How does a protein grip a helical surface where nonpolar side chains lie among acids and bases? It has to cover the greasy parts without stranding a charge away from water. That is the problem posed by our target, a bacterial transcriptional activator domain-containing protein, and our binder is a nanobody. Plausible as they may look, all the structures and binding effects here are computed, not measured.

The target sequence: MERFIHKKADPNEIPIIFVRDMNGNIQKKVSVNEWNNQYSPASLDLLEIKLYRQALTYYSEQNYEKAIDLLKFLIQQTGYTHFEYIERLATIYRKIEEPTKEYQLLASVLASAELIGIPTGLIRKMERRINQLKTSF

The starting nanobody: QVQLQESGGGLVQPGGSLRLSCAASGSIASMYLLGWYRQPPGKQREWVATISSVGSPDYADSVKGRFAISRDNAKNTVYLQMNDLKPEDTAVYYCNAWSPKVDSWGQGTQVTVSS

Modelled complex:
């Protein structure tokens, strides 16, 4: 079972993934790009789940910088199709009092809304938040 | 950029009514949100009402049940019907047209509710 550690080694290779054997021993370190090149699409889905769980761990530890980094990566990899990543990132920006960043995120998602078929209820939720954020500048 | 011009403000007694209009210089059909904001004297601007591209209105709690927002796409105009006006409704009212790429504001119209 792999464990995710955020290391600064090469900007194109962060985060770092530990590949483990069945006993939990680390066999090798791979970048996300190397993982994507060497492993099946099913392994890619598992990677996304593990990274999201790690982002939630960072969030619970109040390590918002690392949580943000992982959520931005996940959104980049999946587009705006995984609304839980968007909602979590928006929540973090709200908690750390970054209303401009929350606004920019939601506006970018709404710009793509028709193309990716975002459910109407989520669109209305984001629109309501945009209305509130416009009074914070 | 869409240009917006508000009208309909003025002086009114408590309990009275006013209808604000916002005329747009271009099509409002593509705007995600059309709305009204207000800035009371000495306070920050606050959201009042918004109507979505599909015609769904939404209101701040302080005006719900008293104010009604509507749109007339043929006239490129947004309206705010204000009923049962109270002194705390005194503000400059601004019209806003918003999409991810456009955030246009009018010059504002003064509404004063005073005996």
């Amino acid at each position: 079972m792999e464990r995710f550690i955020h290391k600064k080694a090469d900007p194109n290779e962060i985060p770092i993934i530990f590949v483990r054997d069945m006993n939990g021993n680390i066999q090798k370190k791979v970048s996300v790009n190397e993982w994507n090149n060497q492993y099946s699409p099913a392994s890619l889905d598992l990677l996304e789940i593990k990274l999201y769980r790690q982002a939630l761990t960072y969030y619970s530890e109040q390590n918002y910088e690392k949580a943000i980094d992982l959520l931005k990566f996940l959104i980049q990899q999946t587009g705006y199709t995984h609304f839980e990543y968007i909602e979590r990132l928006a929540t973090i920006y709200r908690k750390i009092e970054e209303p401009t960043k929350e606004y920019q995120l939601l506006a970018s998602v709404l710009a793509s809304a028709e193309l990716i078929g975002i459910p109407t209820g989520l669109i209305r939720k984001m629109e309501r938040r945009i209305n509130q954020l416009k009074t914070s500048f | 950029q869409v240009q917006l011009q508000e009208s309909g403000g003025g002086l009114v007694q408590p309990g009275g009514s006013l209808r604000l209009s916002c005329a747009a210089s271009g099509s409002i059909a593509s705007m995600y949100l059309l709305g009204w904001y207000r800035q009371p004297p000495g306070k920050q601007r606050e959201w009042v009402a918004t109507i979505s591209s599909v015609g769904s209105p939404d209101y701040a709690d302080s005006v719900k049940g008293r104010f009604a927002i509507s749109r007339d796409n043929a006239k490129n105009t947004v309206y705010l019907q204000m009923n049962d006006l109270k002194p705390e409704d005194t503000a400059v009212y601004y019209c806003n047209a918003w999409s991810p790429k456009v955030d246009s504001w009018g010059q504002g119209t003064q509404v004063t509710v005073s005996s």

Numbering runs sequentially along each chain, with no antibody scheme. Each design is made from, and compared with, the best so far, which we call the template.

## Design 1: L33F

We begin in the binder's CDR1, where Leu33 rests against the target's Glu127. In the L33F variant, the predicted hold on the target is far weaker. No reliable pose emerges, so we can only suspect that the ring is too bulky.

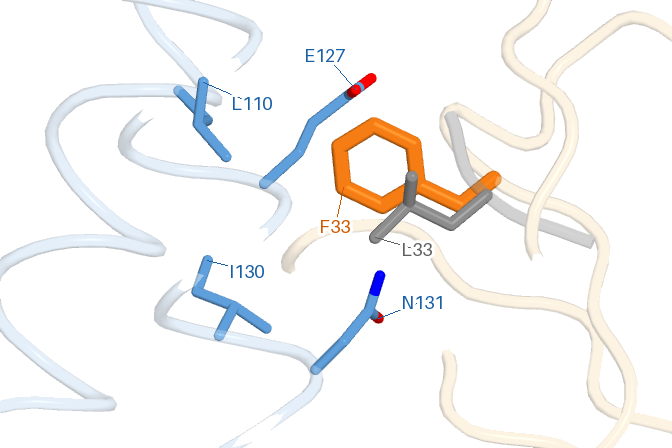
L33F near the target's Leu110, Glu127, Ile130 and Asn131, with the old side chain gray, the new one orange and target residues blue. These views use one predicted model apiece and draw its polar contacts as dashes; some don't hold up in repeat predictions, and the text doesn't count them.

## Design 2: M31F/D58Y

Met31 in CDR1 has no steady partner, while Asp58 in CDR2 forms a salt bridge with the target's Arg128. With M31F/D58Y in place, the binder is predicted to outbind the template, and takes over that role.

Phe31 also lacks a partner, and Tyr58 lies against Arg128. The binder's Tyr32 gains contact with the target's Ile123 and Glu127, and Leu33 with Ile130, though framework Tyr37 lets go of Lys134 and Thr135. Closer CDR1 packing may explain the gain, but we cannot credit either replacement alone.

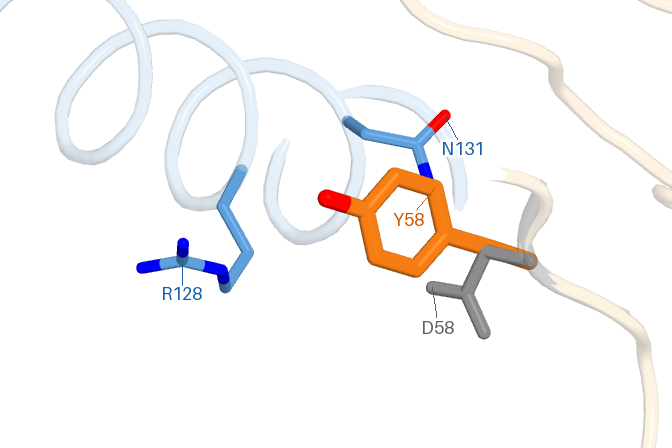
D58Y near the target's Arg128 and Asn131, with the old binder laid onto the new pose.

## Design 3: S53F/Y58N/P100N

In CDR2, Ser53 hydrogen-bonds to the target's Glu127 and Tyr58 touches Arg128. In CDR3, Pro100 covers the target's Ala107, Leu110 and Ala111. This variant is expected to associate far less readily than the template, and finds no convincing pose. Losing a hydrogen bond could hurt, as could putting a polar amide on a nonpolar patch.

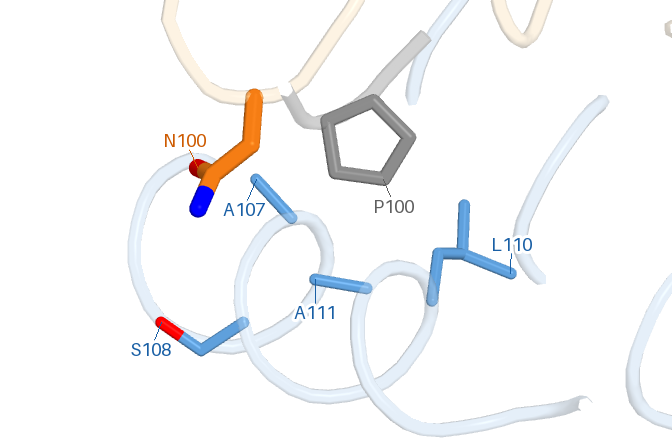
P100N beside the target's Ala107, Ser108, Leu110 and Ala111.

## Design 4: S52I/Y58P/P100N

Ser52 in CDR2 only grazes the target's Glu127, and Tyr58 and Pro100 sit as before. For S52I/Y58P/P100N, the predicted affinity declines sharply, with no dependable pose. Asn100 is again a suspect, but proline at 58 might also distort the binder's strand.

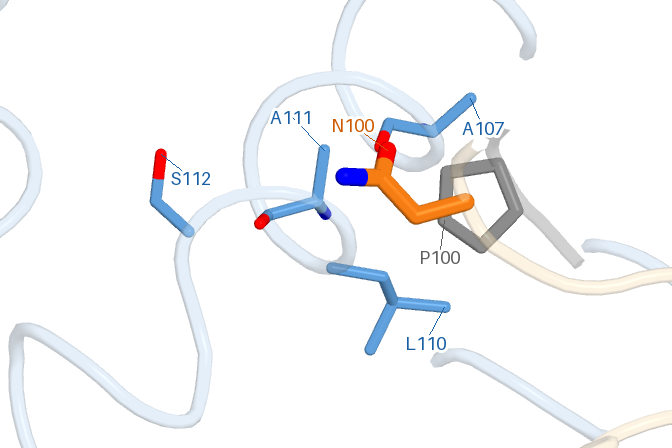
P100N laid onto the earlier pose, near the target's Ala107, Leu110, Ala111 and Ser112.

## Design 5: V54I/W98Y

Val54 in CDR2 leans on the target's Arg124. Trp98 in CDR3 hydrogen-bonds to the target's Tyr103 and nestles against it, Ala107, Leu110, Ile130 and Lys134. In silico, this variant's affinity falls far below the template's, and its placement is uncertain. A smaller ring may leave the tryptophan's space underfilled, though Ile54 could contribute.

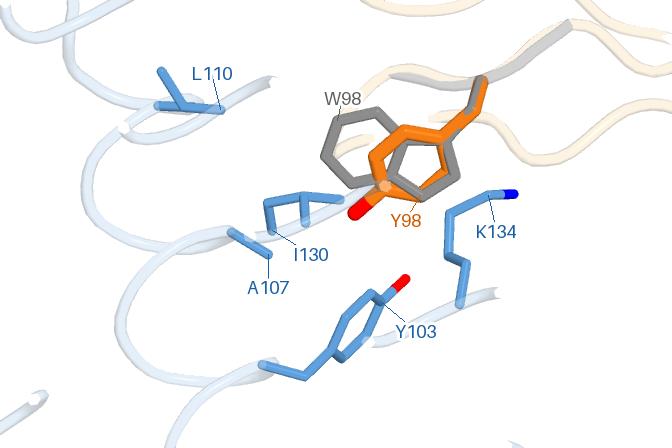
W98Y laid onto the earlier pose, among the target's Tyr103, Ala107, Leu110, Ile130 and Lys134.

## Design 6: S56T

Ser56 in CDR2 makes no lasting contact with the target. In the S56T variant, the modelled hold is stronger, and this becomes our template. Thr56 has no steady partner either, so contacts don't explain the gain. Perhaps its branched side chain steadies the loop.

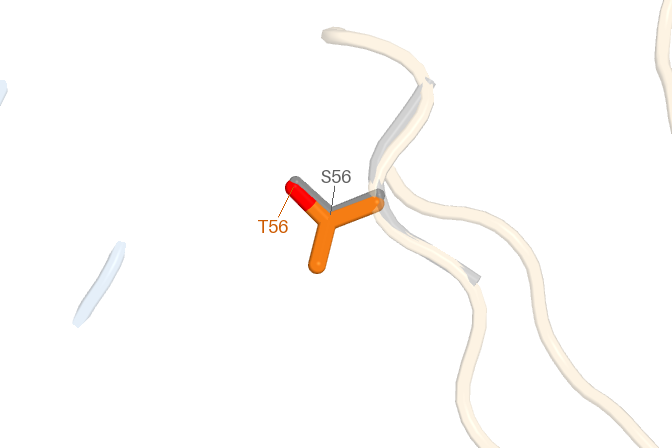
S56T, with no target residue close enough to draw.

## Design 7: A29S/Y32R/Y58D

Ala29 in CDR1 has no steady partner. Tyr32 hydrogen-bonds to the backbone of the target's Leu110 and contacts Leu110, Ile123 and Glu127, while Tyr58 rests on Arg128. With these replacements, the binder is predicted to outbind the template, so we carry all three forward.

Arg32 keeps the backbone bond and adds salt bridges to the target's Glu114 and Glu127. Asp58 pairs with Arg128 again, and Ser29 stays uninvolved. The binder's Tyr37 now hydrogen-bonds to Lys134 and the Asn131 backbone, while a few contacts go, including Ser53's bond to the target's Arg124. Better charge pairing is the likely benefit.

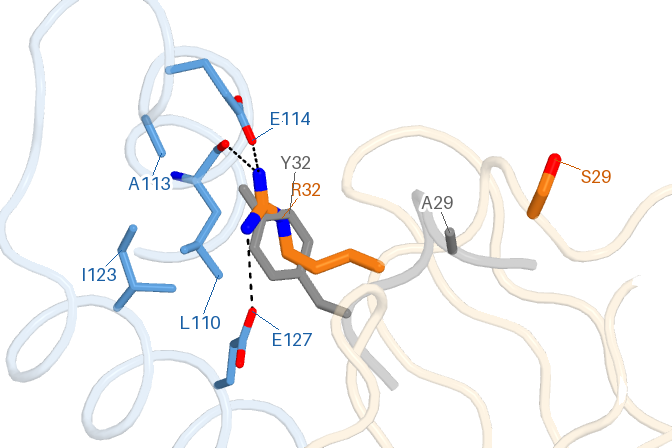
Y32R and A29S, with the target's Leu110, Glu114, Ile123 and Glu127.

## Design 8: F31M/R32K

Phe31 has no steady contact, whereas Arg32 links the target's Leu110, Glu114 and Glu127. This variant is expected to associate less readily than the template. Lys32 keeps only the Glu114 bridge, Met31 finds no partner, and the binder's Leu33 leaves Ile130. Lysine's compact tip probably cannot span the partners that arginine's broad guanidinium reaches, although position 31 may matter too.

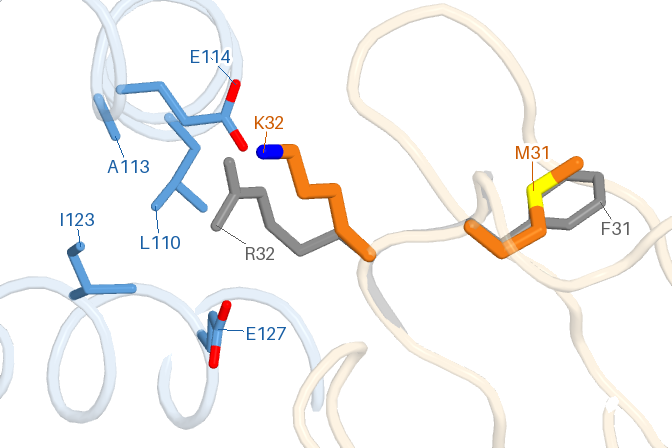
R32K and F31M, with the target's Leu110, Glu114 and Glu127.

## Design 9: R32Q/D58P/W98L

Arg32 and Asp58 form salt bridges to the target, and Trp98 fills the space between its Tyr103 and Ile130. For R32Q/D58P/W98L, the computed affinity drops steeply, and no trustworthy pose remains. Removing both charges and the large ring together probably leaves too little to anchor the binder.

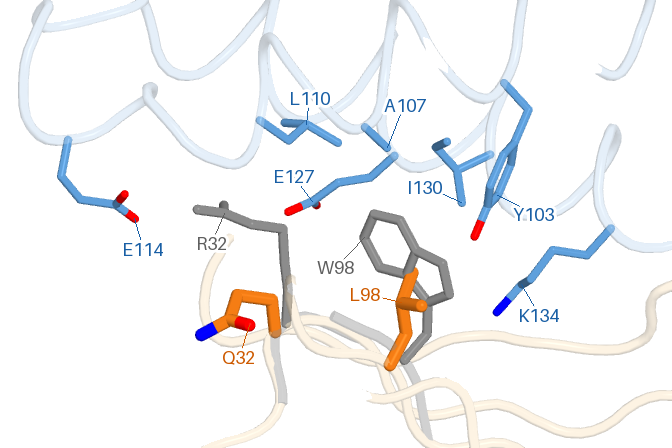
W98L and R32Q laid onto the earlier pose, near the target's Tyr103, Leu110, Glu114, Glu127 and Ile130.

## Design 10: T50V/N96H/D103E

Thr50 in CDR2 hydrogen-bonds to the target's Asn131, and Asn96 in CDR3 to Lys134. The binder's Asp103, also in CDR3, skims the target's Tyr103 and Lys134. In silico, this variant's affinity is far below the template's.

The binder adopts a different pose, with Val50 brushing the target's Leu46, and His96 and Glu103 brushing Arg53. Valine lacks threonine's hydroxyl and histidine is bulkier than asparagine, so disrupted hydrogen bonding may dislodge it.

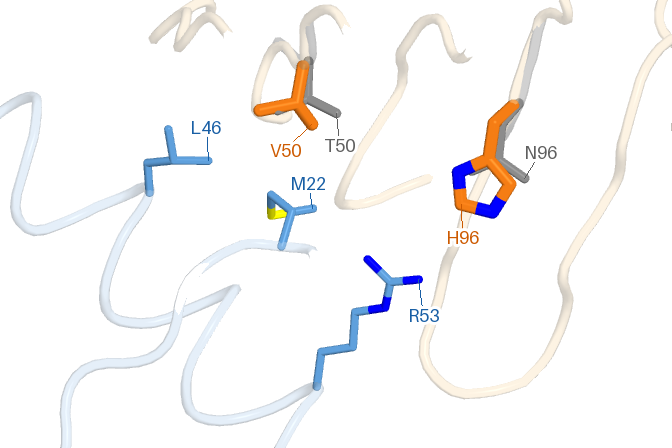
T50V and N96H near the target's Met22, Leu46 and Arg53, with the old binder laid onto the new pose.

## Design 11: T50S/Y59R/W98Y

Thr50 both bonds to and presses on the target's Asn131, Tyr59 in CDR2 grazes Arg128, and Trp98 occupies its usual space. In this variant, the predicted hold is much weaker.

Ser50 and Tyr98 keep their hydrogen bonds, but Ser50 loses its packing and Tyr98 misses the target's Ala107 and Leu110. Arg59 still only grazes Arg128. New salt bridges, from the binder's Asp61 to Arg128 and Asp103 to Lys134, apparently cannot make up for the looser fit.

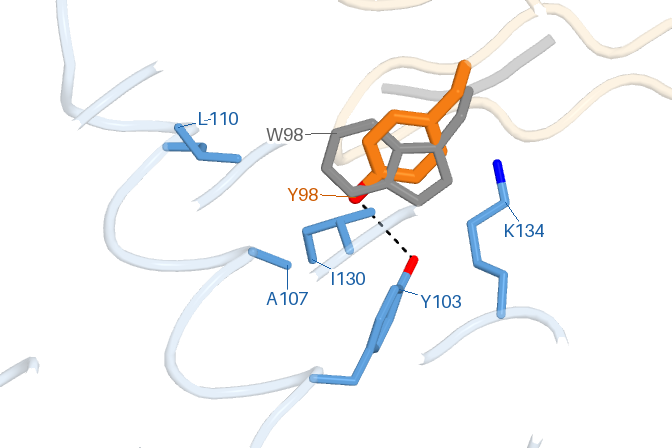
W98Y among the target's Tyr103, Ala107, Leu110, Ile130 and Lys134.

## Design 12: N96T/W98Y

Asn96 hydrogen-bonds to the target's Lys134, and Trp98 lies against that same lysine. With N96T/W98Y in place, the binder is predicted to underperform the template badly, with no credible pose. Both replacements shrink side chains around Lys134. Every design with Tyr98 has fared poorly, though none tests it alone.

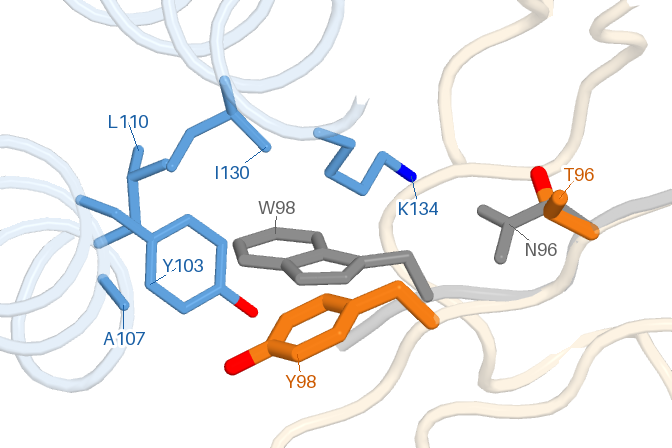
W98Y and N96T laid onto the earlier pose, near the target's Tyr103, Leu110, Ile130 and Lys134.

## Design 13: D103F

The binder's Asp103 makes only glancing contact with the target's Tyr103 and Lys134. The D103F variant is expected to associate less readily than the template. Phe103 merely brushes the tyrosine, so we seem to give up a helpful charge near Lys134 for little packing in return.

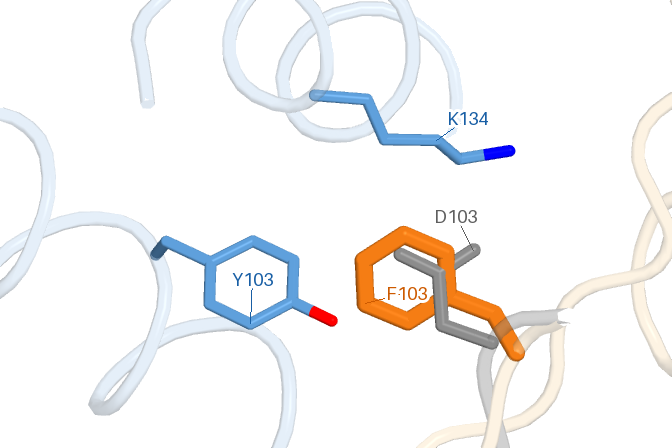
D103F beside the target's Tyr103 and Lys134.

## Design 14: R32D/L33K/T56G

Arg32 bridges the target's two glutamates, Leu33 rests on Glu127 and Ile130, and Thr56 skims Arg124. For R32D/L33K/T56G, the modelled affinity declines heavily.

Asp32 barely reaches Glu127, and Gly56 still skims Arg124. Lys33 hydrogen-bonds to the target's Asn131 but leaves Ile130 and sits near the like charge of Lys134. Mismatched charges probably outweigh the new contacts, which include a bond from the binder's Ser52 to Glu127.

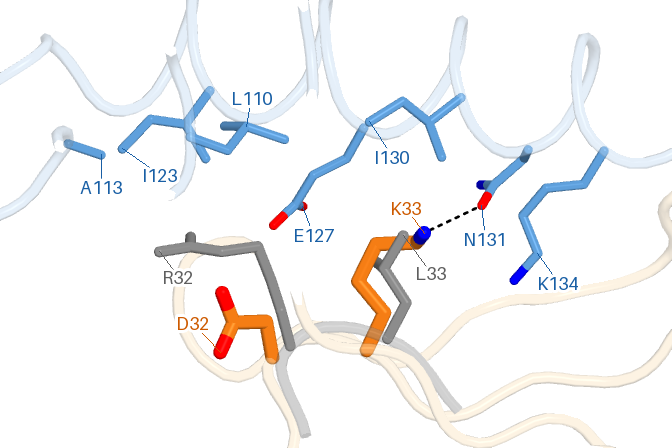
R32D and L33K near the target's Leu110, Glu127, Ile130, Asn131 and Lys134.

## Design 15: R32Y/P100F

Arg32 engages the target's Leu110, Glu114 and Glu127, and Pro100 covers Ala107, Leu110 and Ala111. In silico, this variant's affinity declines relative to the template. Tyr32 hydrogen-bonds to Glu127 but cannot form salt bridges. Phe100 misses Ala107, and the binder's Trp98 slips off Leu110. Both lost charge and a poorer fit may contribute.

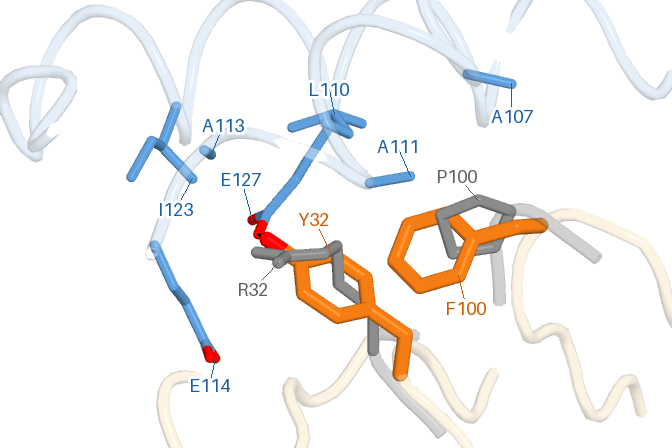
R32Y and P100F near the target's Ala107, Leu110, Ala111, Glu114 and Glu127.

## Design 16: L33Y/T56E

Leu33 lies against the target's Glu127 and Ile130, and Thr56 lightly touches Arg124. In the L33Y/T56E variant, the predicted hold is far weaker, and the pose is unresolved. As with Phe33, a ring may crowd the target's helix, though we cannot separate out the effect of Glu56.

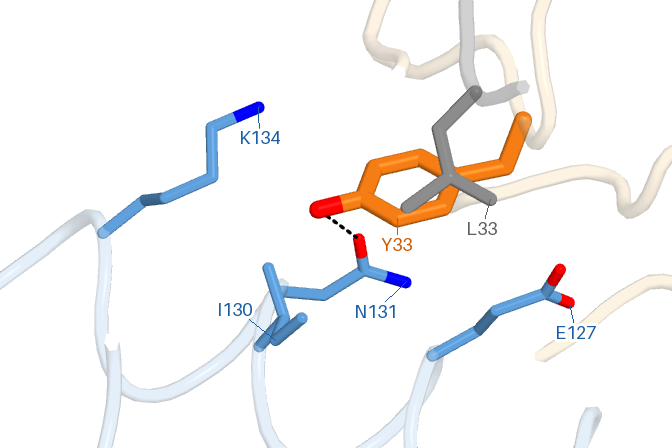
L33Y beside the target's Glu127, Ile130, Asn131 and Lys134.

## Design 17: R32Y/T56S

Again we start from Arg32 between the target's glutamates and Thr56 at the edge of Arg124. With R32Y/T56S in place, the binder is predicted to fall well short of the template. Tyr32 rests on Leu110 and Glu127 without the salt bridges or backbone bond, a likely cost. Ser56 grazes Arg124 just as threonine does, so contacts reveal no role for it.

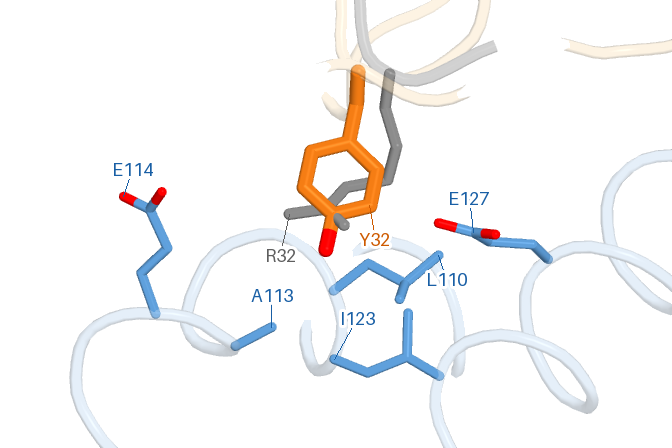
R32Y near the target's Leu110, Glu114, Ile123 and Glu127.

## Design 18: R32Y

Here only Arg32 changes, the residue that ties together the target's Leu110, Glu114 and Glu127. The variant is expected to associate less readily than the template. Tyr32 retains just its packing on Leu110, and the binder's Leu33 loses Ile130.

This isolates arginine's advantage over tyrosine, most plausibly its salt bridges. The drop is also smaller than with R32Y/T56S, which again favors Thr56.

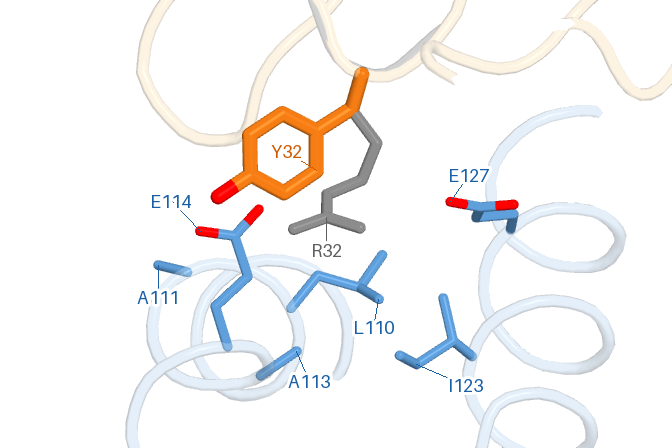
R32Y alone, near the target's Leu110, Ala111, Glu114 and Glu127.

## What this target wants

The best binder overall is design 7, which differs from the start by A29S/M31F/Y32R/S56T, with position 58 back at aspartate. Its predicted binding is far better than the starting nanobody's, though confidence in the interface is only moderate.

Its sequence: QVQLQESGGGLVQPGGSLRLSCAASGSISSFRLLGWYRQPPGKQREWVATISSVGTPDYADSVKGRFAISRDNAKNTVYLQMNDLKPEDTAVYYCNAWSPKVDSWGQGTQVTVSS

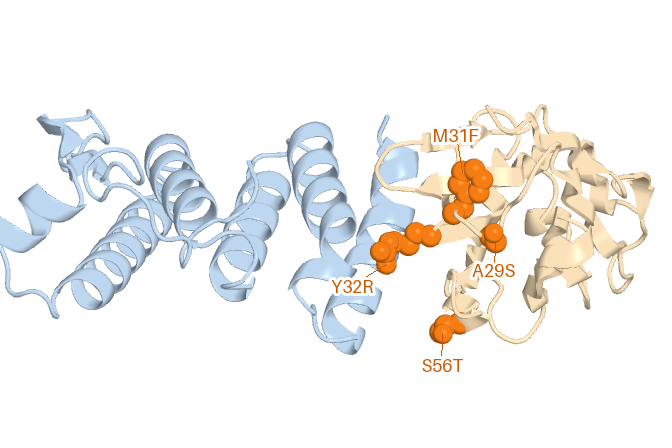
The final complex, with the target pale blue, the binder pale orange and side chains that differ from the start as orange spheres.

The predictions favor a snug nonpolar center. The binder's Trp98 spans the target's Tyr103, Ala107, Leu110, Ile130 and Lys134, with compact Pro100 beside it and Leu33 against Glu127 and Ile130. The case for Trp98 and Pro100 rests on their contacts and on combined replacements.

Around that center, they favor matched polar partners. Arg32 reaches the target's Glu114, Glu127 and the Leu110 backbone. Asp58 pairs with Arg128, though tyrosine also appears workable there. The binder's Tyr37, Thr50 and Asn96 supply hydrogen bonds to the target's Asn131 and Lys134. At the margins, threonine is preferred over serine at binder position 56, and aspartate over phenylalanine at 103.

The predictions argue against rings or lysine at 33, smaller side chains at 98, asparagine at 100, and giving up the arginine at 32.